A tryptophan sits among the nonpolar side chains of this binding site, with charged residues close by. The target is a putative TetR family transcriptional regulator from Chloroflexota, and the binder is a three-helix miniprotein of 70 residues. No affinity experiment backs these comparisons; structures and outcomes alike are predictions.

Target sequence: MAQGYHGTSMRQIAQRAGLTLGGVYTHFASKEEIWKAVLFERHPYHTILPVLRATKEETVEMFLRNAARRLVSELGKHNDLLRMMFIELVEFNGVHLPALYERIAPEIVPLFELVRSAEGSLRTIPPLILARSFLGFFFSYYITEAMLPPSLLAQMGEDALDTFIDIYLHGVLA

Starting binder: SEDEELLRQIIAAIYERLKGVGDVDLFAELYDIVKDYEKSPDADKALKKLEKLLDKLEEAEKEKEEEEEQ

At the start, binder helices 1 and 3 flank target M10, I13, R16 and A17, while helix 2 lies against the tryptophan, W35, and its neighbours. All changes are in the binder, and each round is built on and compared with the incumbent, the best design so far.

Round 1 makes A13V+E38P. A13 in helix 1 rests against target A17, L19 and Y25, and E38 in helix 2 grazes target K31. With these changes, binding is predicted to be poorer. The variant cannot be placed reliably, so its contacts are unknown. Valine may crowd a snug site, or proline may distort helix 2.

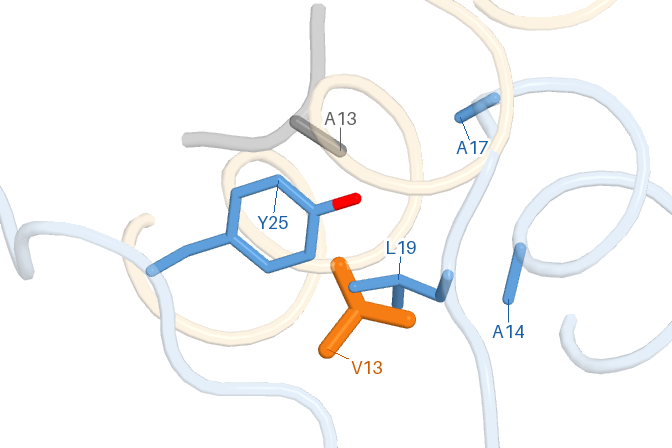
A13V laid onto the starting pose beside target A14, A17, L19 and Y25, with the old side chain gray, the new one orange and target residues blue. The close-ups each come from a single predicted structure, whose polar contacts are dashed; a bond that most other predictions lack is treated as absent in the text.

Round 2 makes A12S+Y15F+K48Q. In helix 1, A12 touches target Y25 and Y15 touches target A37; K48 in helix 3 skims target Y5. Predicted binding is up, and the variant becomes the incumbent. S12 adds a hydrogen bond to the backbone of target A29, F15 spreads across target A29, I34 and A37, and Q48 settles against target Y5. The nonpolar patch plausibly suits a ring without a hydroxyl, though any of the changes could contribute.

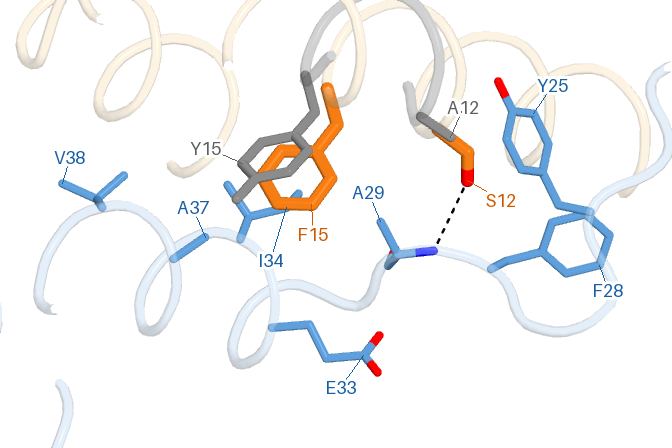
Y15F and A12S with target Y25, A29, I34 and A37.

Round 3 makes S12A+A13K+E51S+E58P. Binder S12 bonds to target A29, A13 meets target A17 and Y25, and E51 and E58 in helix 3 form salt bridges with target R16. Set against the incumbent, modelled binding is judged worse. A12 loses the hydrogen bond, K13 lies along target A17, G18 and L19, S51 hydrogen-bonds to target R16, and P58 disengages. Reduced charge pairing and a helical proline are both possible costs.

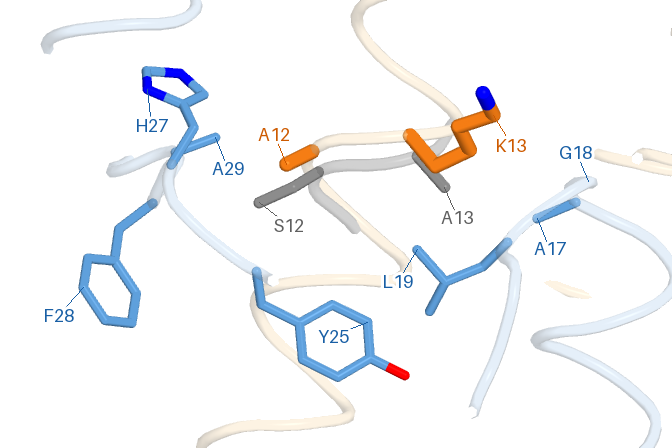
A13K and S12A with target A17, G18, L19 and A29.

Round 4 makes F27L+Y31F+E51D. In helix 2, F27 touches target V38 and Y31 sits among target K31, W35, I87 and F92; E51 pairs with target R16. If these changes are made, binding is expected to be poorer. L27 reaches target W35 as well as V38, F31 keeps the same neighbours, and D51 retains the salt bridge. These contacts do not explain the decline, although helix 1 also shifts against target Y25 and F28.

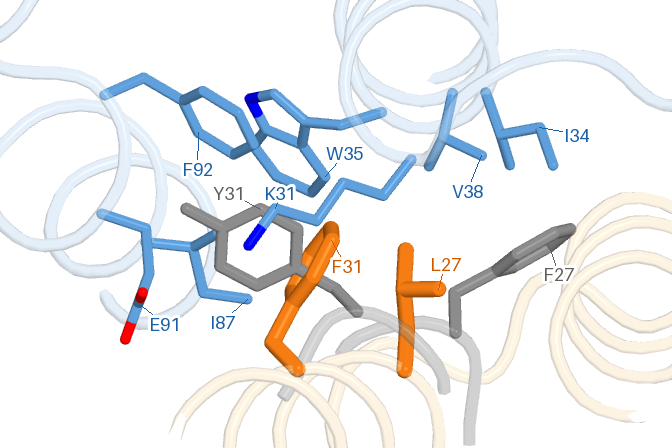
Y31F and F27L with target K31, W35, V38, I87 and F92.

Round 5 makes E5R+A28M. E5 in helix 1 leans on target F28, while A28 in helix 2 scarcely reaches target R83. Computed binding is up, and both changes are kept. R5 only brushes target F28, but M28 now lies against target W35 and R83. The long, flexible methionine probably fills space that alanine leaves empty, though its effect is not isolated.

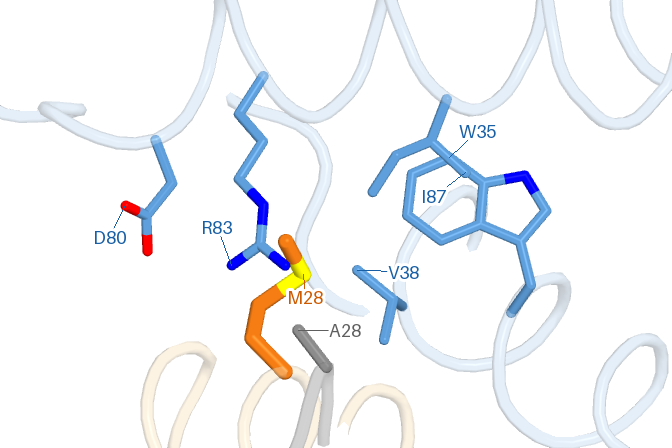
A28M with target W35, V38, R83 and I87.

Round 6 makes L47D+E51H in helix 3. L47 covers target Y5, M10 and I13; E51 contacts target Y5 and I13 and pairs with R16. The variant's predicted binding is judged worse. D47 hydrogen-bonds to target S9 and keeps I13 but leaves Y5 and M10, while H51 holds target R16 by hydrogen bonds alone. Placing a charge on a nonpolar surface and giving up a salt bridge probably both carry a cost.

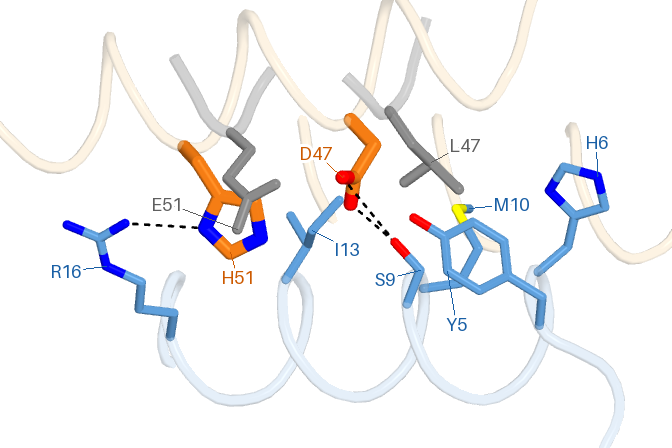
L47D and E51H with target Y5, S9, M10, I13 and R16.

Round 7 makes R5E+G22Q+M28K+L47W. Binder R5 and loop residue G22 graze target F28 and R42, respectively; M28 meets target W35 and R83, and L47 meets target Y5, M10 and I13. With these changes, binding is predicted to be far poorer. E5 regains target F28, Q22 has no lasting contact, and W47 loses target Y5. K28 leaves target W35 and sits beside the positive R83, making repulsion one likely contributor.

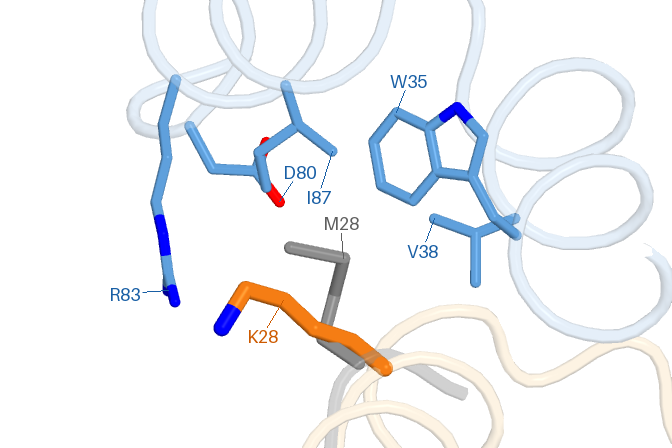
M28K with target W35, D80, R83 and I87.

Round 8 makes Q9R+V34S+E51A, one change per helix. Q9 touches target L19 and F28, V34 touches target K31 and I34, and E51 engages target Y5, I13 and R16. Modelled binding is down against the incumbent. R9 trades target F28 for a hydrogen bond to the T20 backbone, S34 loses target I34, and A51 forfeits the salt bridge. The new bond apparently cannot offset the lost packing and charge pairing.

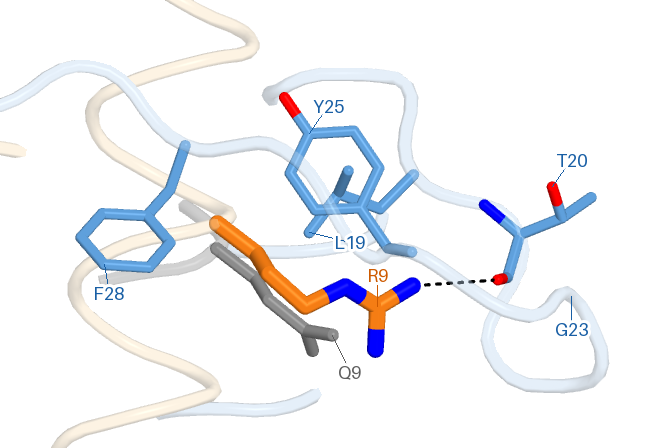
Q9R with target L19, T20 and F28.

Round 9 makes K19R+F27L+K35R+E51D. K19 in helix 1 has no stable partner, F27 lies on target V38 and R42, K35 in helix 2 pairs with target E91, and E51 pairs with target R16. Predicted binding is judged better, and all the changes carry forward. R19 gains a salt bridge to target E41 and a backbone hydrogen bond with R42. R35 and D51 preserve their salt bridges, while L27 makes only light contact. The added charge pair is a plausible, though unproven, source of the gain.

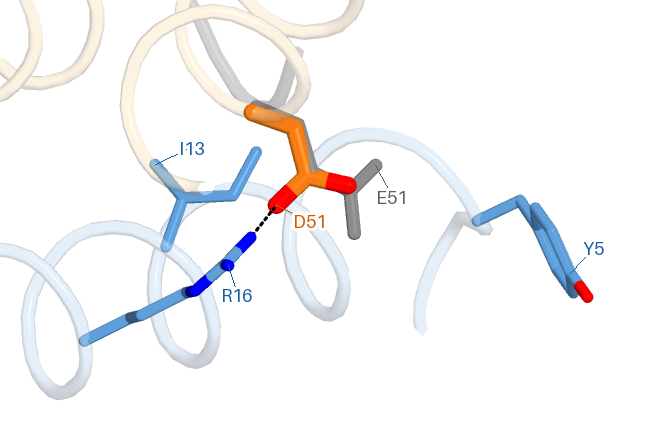
E51D with target Y5, I13 and R16.

Round 10 makes Y31F+D32F in helix 2. Y31 sits among target K31, W35, I87 and F92 and hydrogen-bonds to E91; D32 pairs with target R83. If both are made, binding is expected to be better, so this variant becomes the incumbent. F31 keeps its neighbours without the hydrogen bond, F32 covers target I87, and binder D25 takes over the salt bridge to target R83. Broader nonpolar contact may explain the gain. Every change rejected in round 4 is now present, which suggests that their value depends on context.

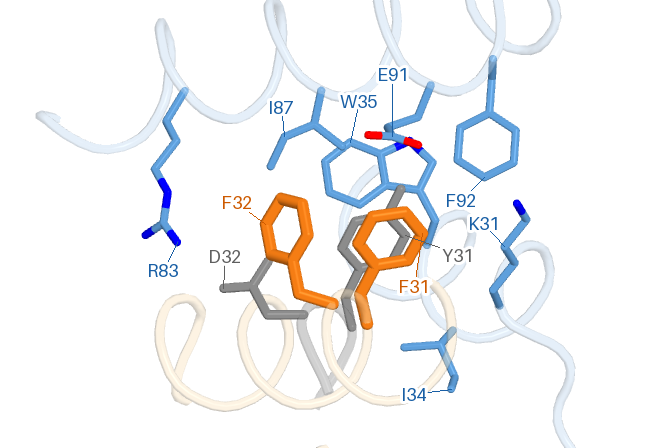
Y31F and D32F with target W35, R83, I87, E91 and F92.

Round 11 makes F15Y+D44A. Binder F15 covers target A29, I34 and A37, while D44 in helix 3 has no persistent contact. Predicted binding is down. Y15 adds target E33, A44 grazes target Y5, and binder M28 slips off target W35. The hydroxyl may be awkward to accommodate on this largely nonpolar patch.

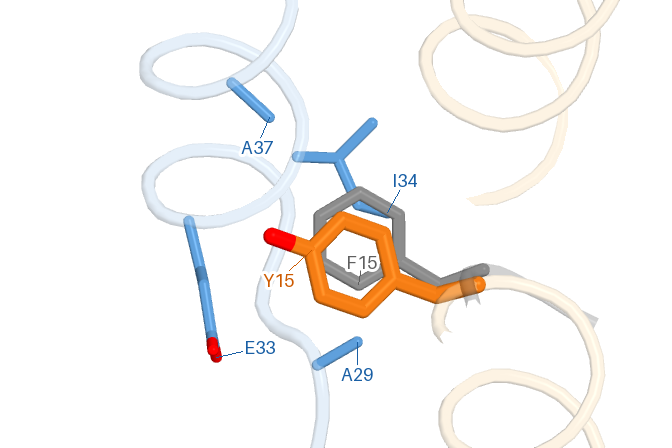
F15Y with target A29, E33, I34 and A37.

Round 12 makes V24I+R35E+L54E. V24 in helix 2 touches target R42 and D80, R35 pairs with target E91, and L54 in helix 3 lies over target R16 and A17. Compared with the incumbent, computed binding is judged far worse. I24 shifts toward target V38 and M84, E54 bonds to the backbone of target A17, and E35 faces the like charge of target E91. Turning attraction into repulsion is a likely cause, and nearby binder M28, F31 and V34 also lose contacts.

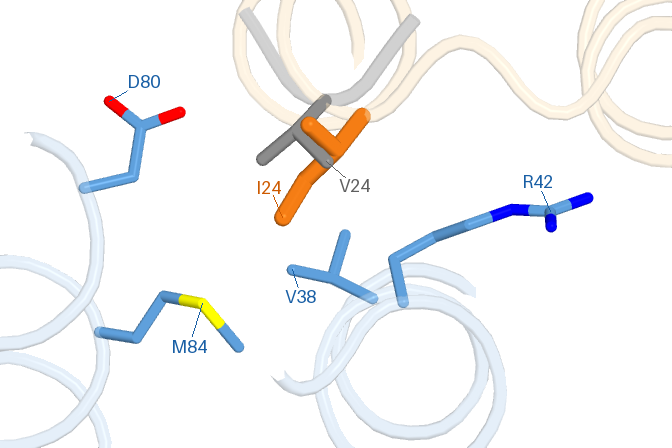
V24I with target V38, R42, D80 and M84.

Round 13 makes I11L+L30E. I11 in helix 1 skims target A29 and I34, and L30 in helix 2 rests on target I34. With this pair, binding is predicted to be poorer. L11 brushes only target A29, and E30 still touches target I34. The contacts change little, so the cost may lie in burying a carboxylate or disturbing the binder's own core.

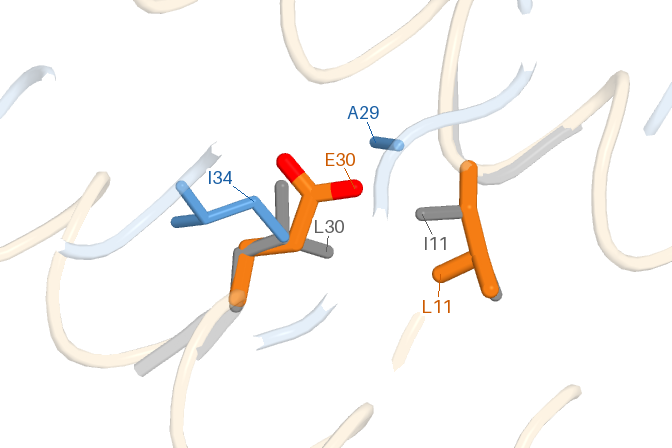
L30E and I11L with target A29 and I34.

Round 14 makes R8F+R17V+L27F+F32I. In helix 1, R8 touches target F28 and R17 hydrogen-bonds to the backbone of target R16 and A17. Binder L27 and F32 cover target V38 and I87, respectively. Modelled binding is sharply down. F27 adds target A37 and R42, but F8 makes only glancing contact, V17 disengages and I32 leaves target I87. Losses on both helices probably outweigh the larger ring's added reach.

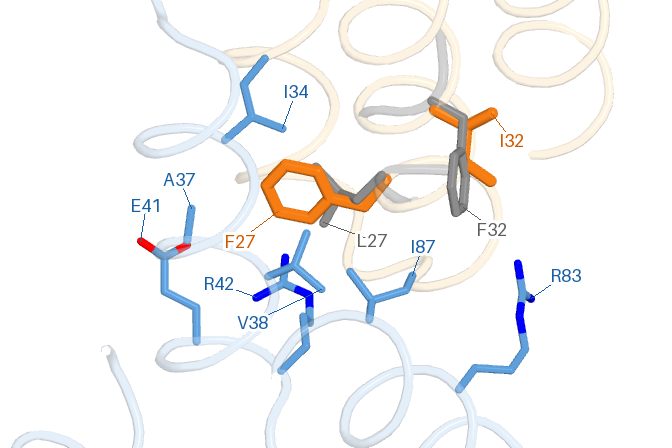
L27F and F32I with target A37, V38, R42, R83 and I87.

Round 15 makes R19Q+L47V. Binder R19 pairs with target E41, and L47 lies on target M10 and I13. The variant's predicted binding is judged worse. Q19 replaces the salt bridge with a hydrogen bond, and V47 keeps the same partners. A neutral amide may serve the acidic site less well, and valine may fill the nonpolar one less completely.

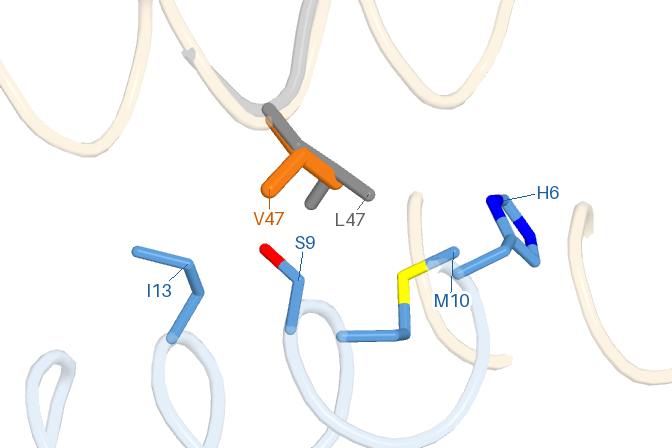
L47V with target M10 and I13.

Round 16 makes F31Y+R35K+L47I. Binder F31 occupies the site around target W35, R35 pairs with target E91, and L47 meets target M10 and I13. If these changes are made, binding is expected to be poorer. Y31 loses contact with target E91, K35 keeps the salt bridge, and I47 adds target T8. Binder M28 withdraws from target W35 and M84, suggesting that helix 2 seats less well.

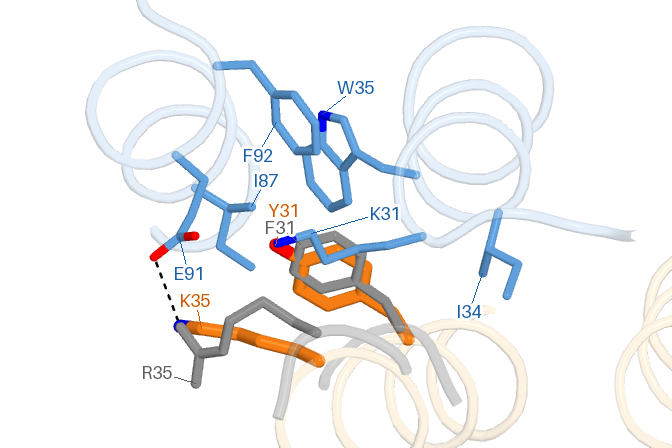
F31Y and R35K with target K31, W35, I87, E91 and F92.

Round 17 makes F15Y+F32L. Binder F15 spans target A29, I34 and A37, and F32 covers target I87. Computed binding is down against the incumbent. Y15 exchanges target A37 for E33, L32 finds no lasting partner, and binder D25 switches from target R83 to R42. As in round 11, the hydroxyl may fit poorly, although lost cover of target I87 could matter as much.

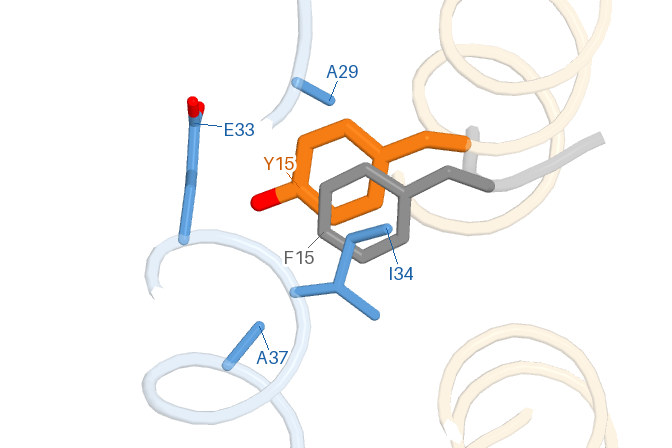
F15Y beside target A29, E33, I34 and A37.

Round 18 makes I10L+R17I in helix 1. I10 touches target I13 and A14, and R17 bonds to the backbone of target R16 and A17. Predicted binding is judged about equivalent, and the incumbent stays. L10 keeps the same partners, while I17 rests against target A17 without the hydrogen bonds. Those bonds appear replaceable, perhaps by nonpolar contact, so their loss alone is unlikely to explain round 14.

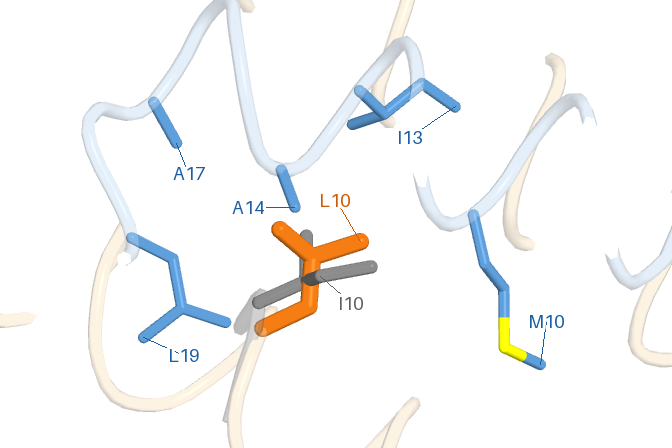
I10L with target M10, I13, A14 and A17.

The best design is the round 10 variant, which has a confidently modelled interface and is predicted to bind far better than the start. It carries E5R+A12S+Y15F+K19R+F27L+A28M+Y31F+D32F+K35R+K48Q+E51D.

Final binder: SEDERLLRQIISAIFERLRGVGDVDLLMELFFIVRDYEKSPDADKALQKLDKLLDKLEEAEKEKEEEEEQ

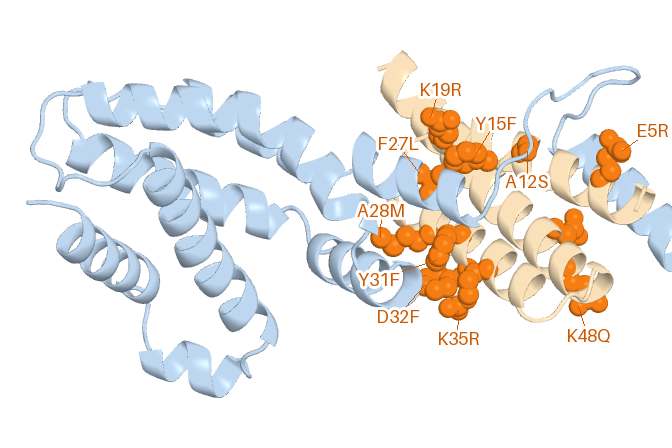
The final complex, with the target pale blue, the binder pale orange and side chains that differ from the start as orange spheres.

Against this target, the predictions favor a broad nonpolar face on helix 2: binder M28, F31 and F32 over the surface around target W35 and I87, supported by binder L27 on target V38 and by L30 and V34 on target I34. On helix 1 they favor a small residue at position 13, serine at 12 to bond with the target backbone, and phenylalanine at 15. On helix 3 they favor leucines at 47 and 54, lying along the target helix from M10 to A17.

Around these patches the predictions favor complementary charges: binder arginines at 19 and 35 for target E41 and E91, an acid at 25 for target R83, and acids at 51, 55 and 58 for target R16. They disfavor like charges beside target R83 or E91, acids at binder positions 30, 47 and 54, and prolines within helices. Because every round combines changes, each single-position preference remains an inference.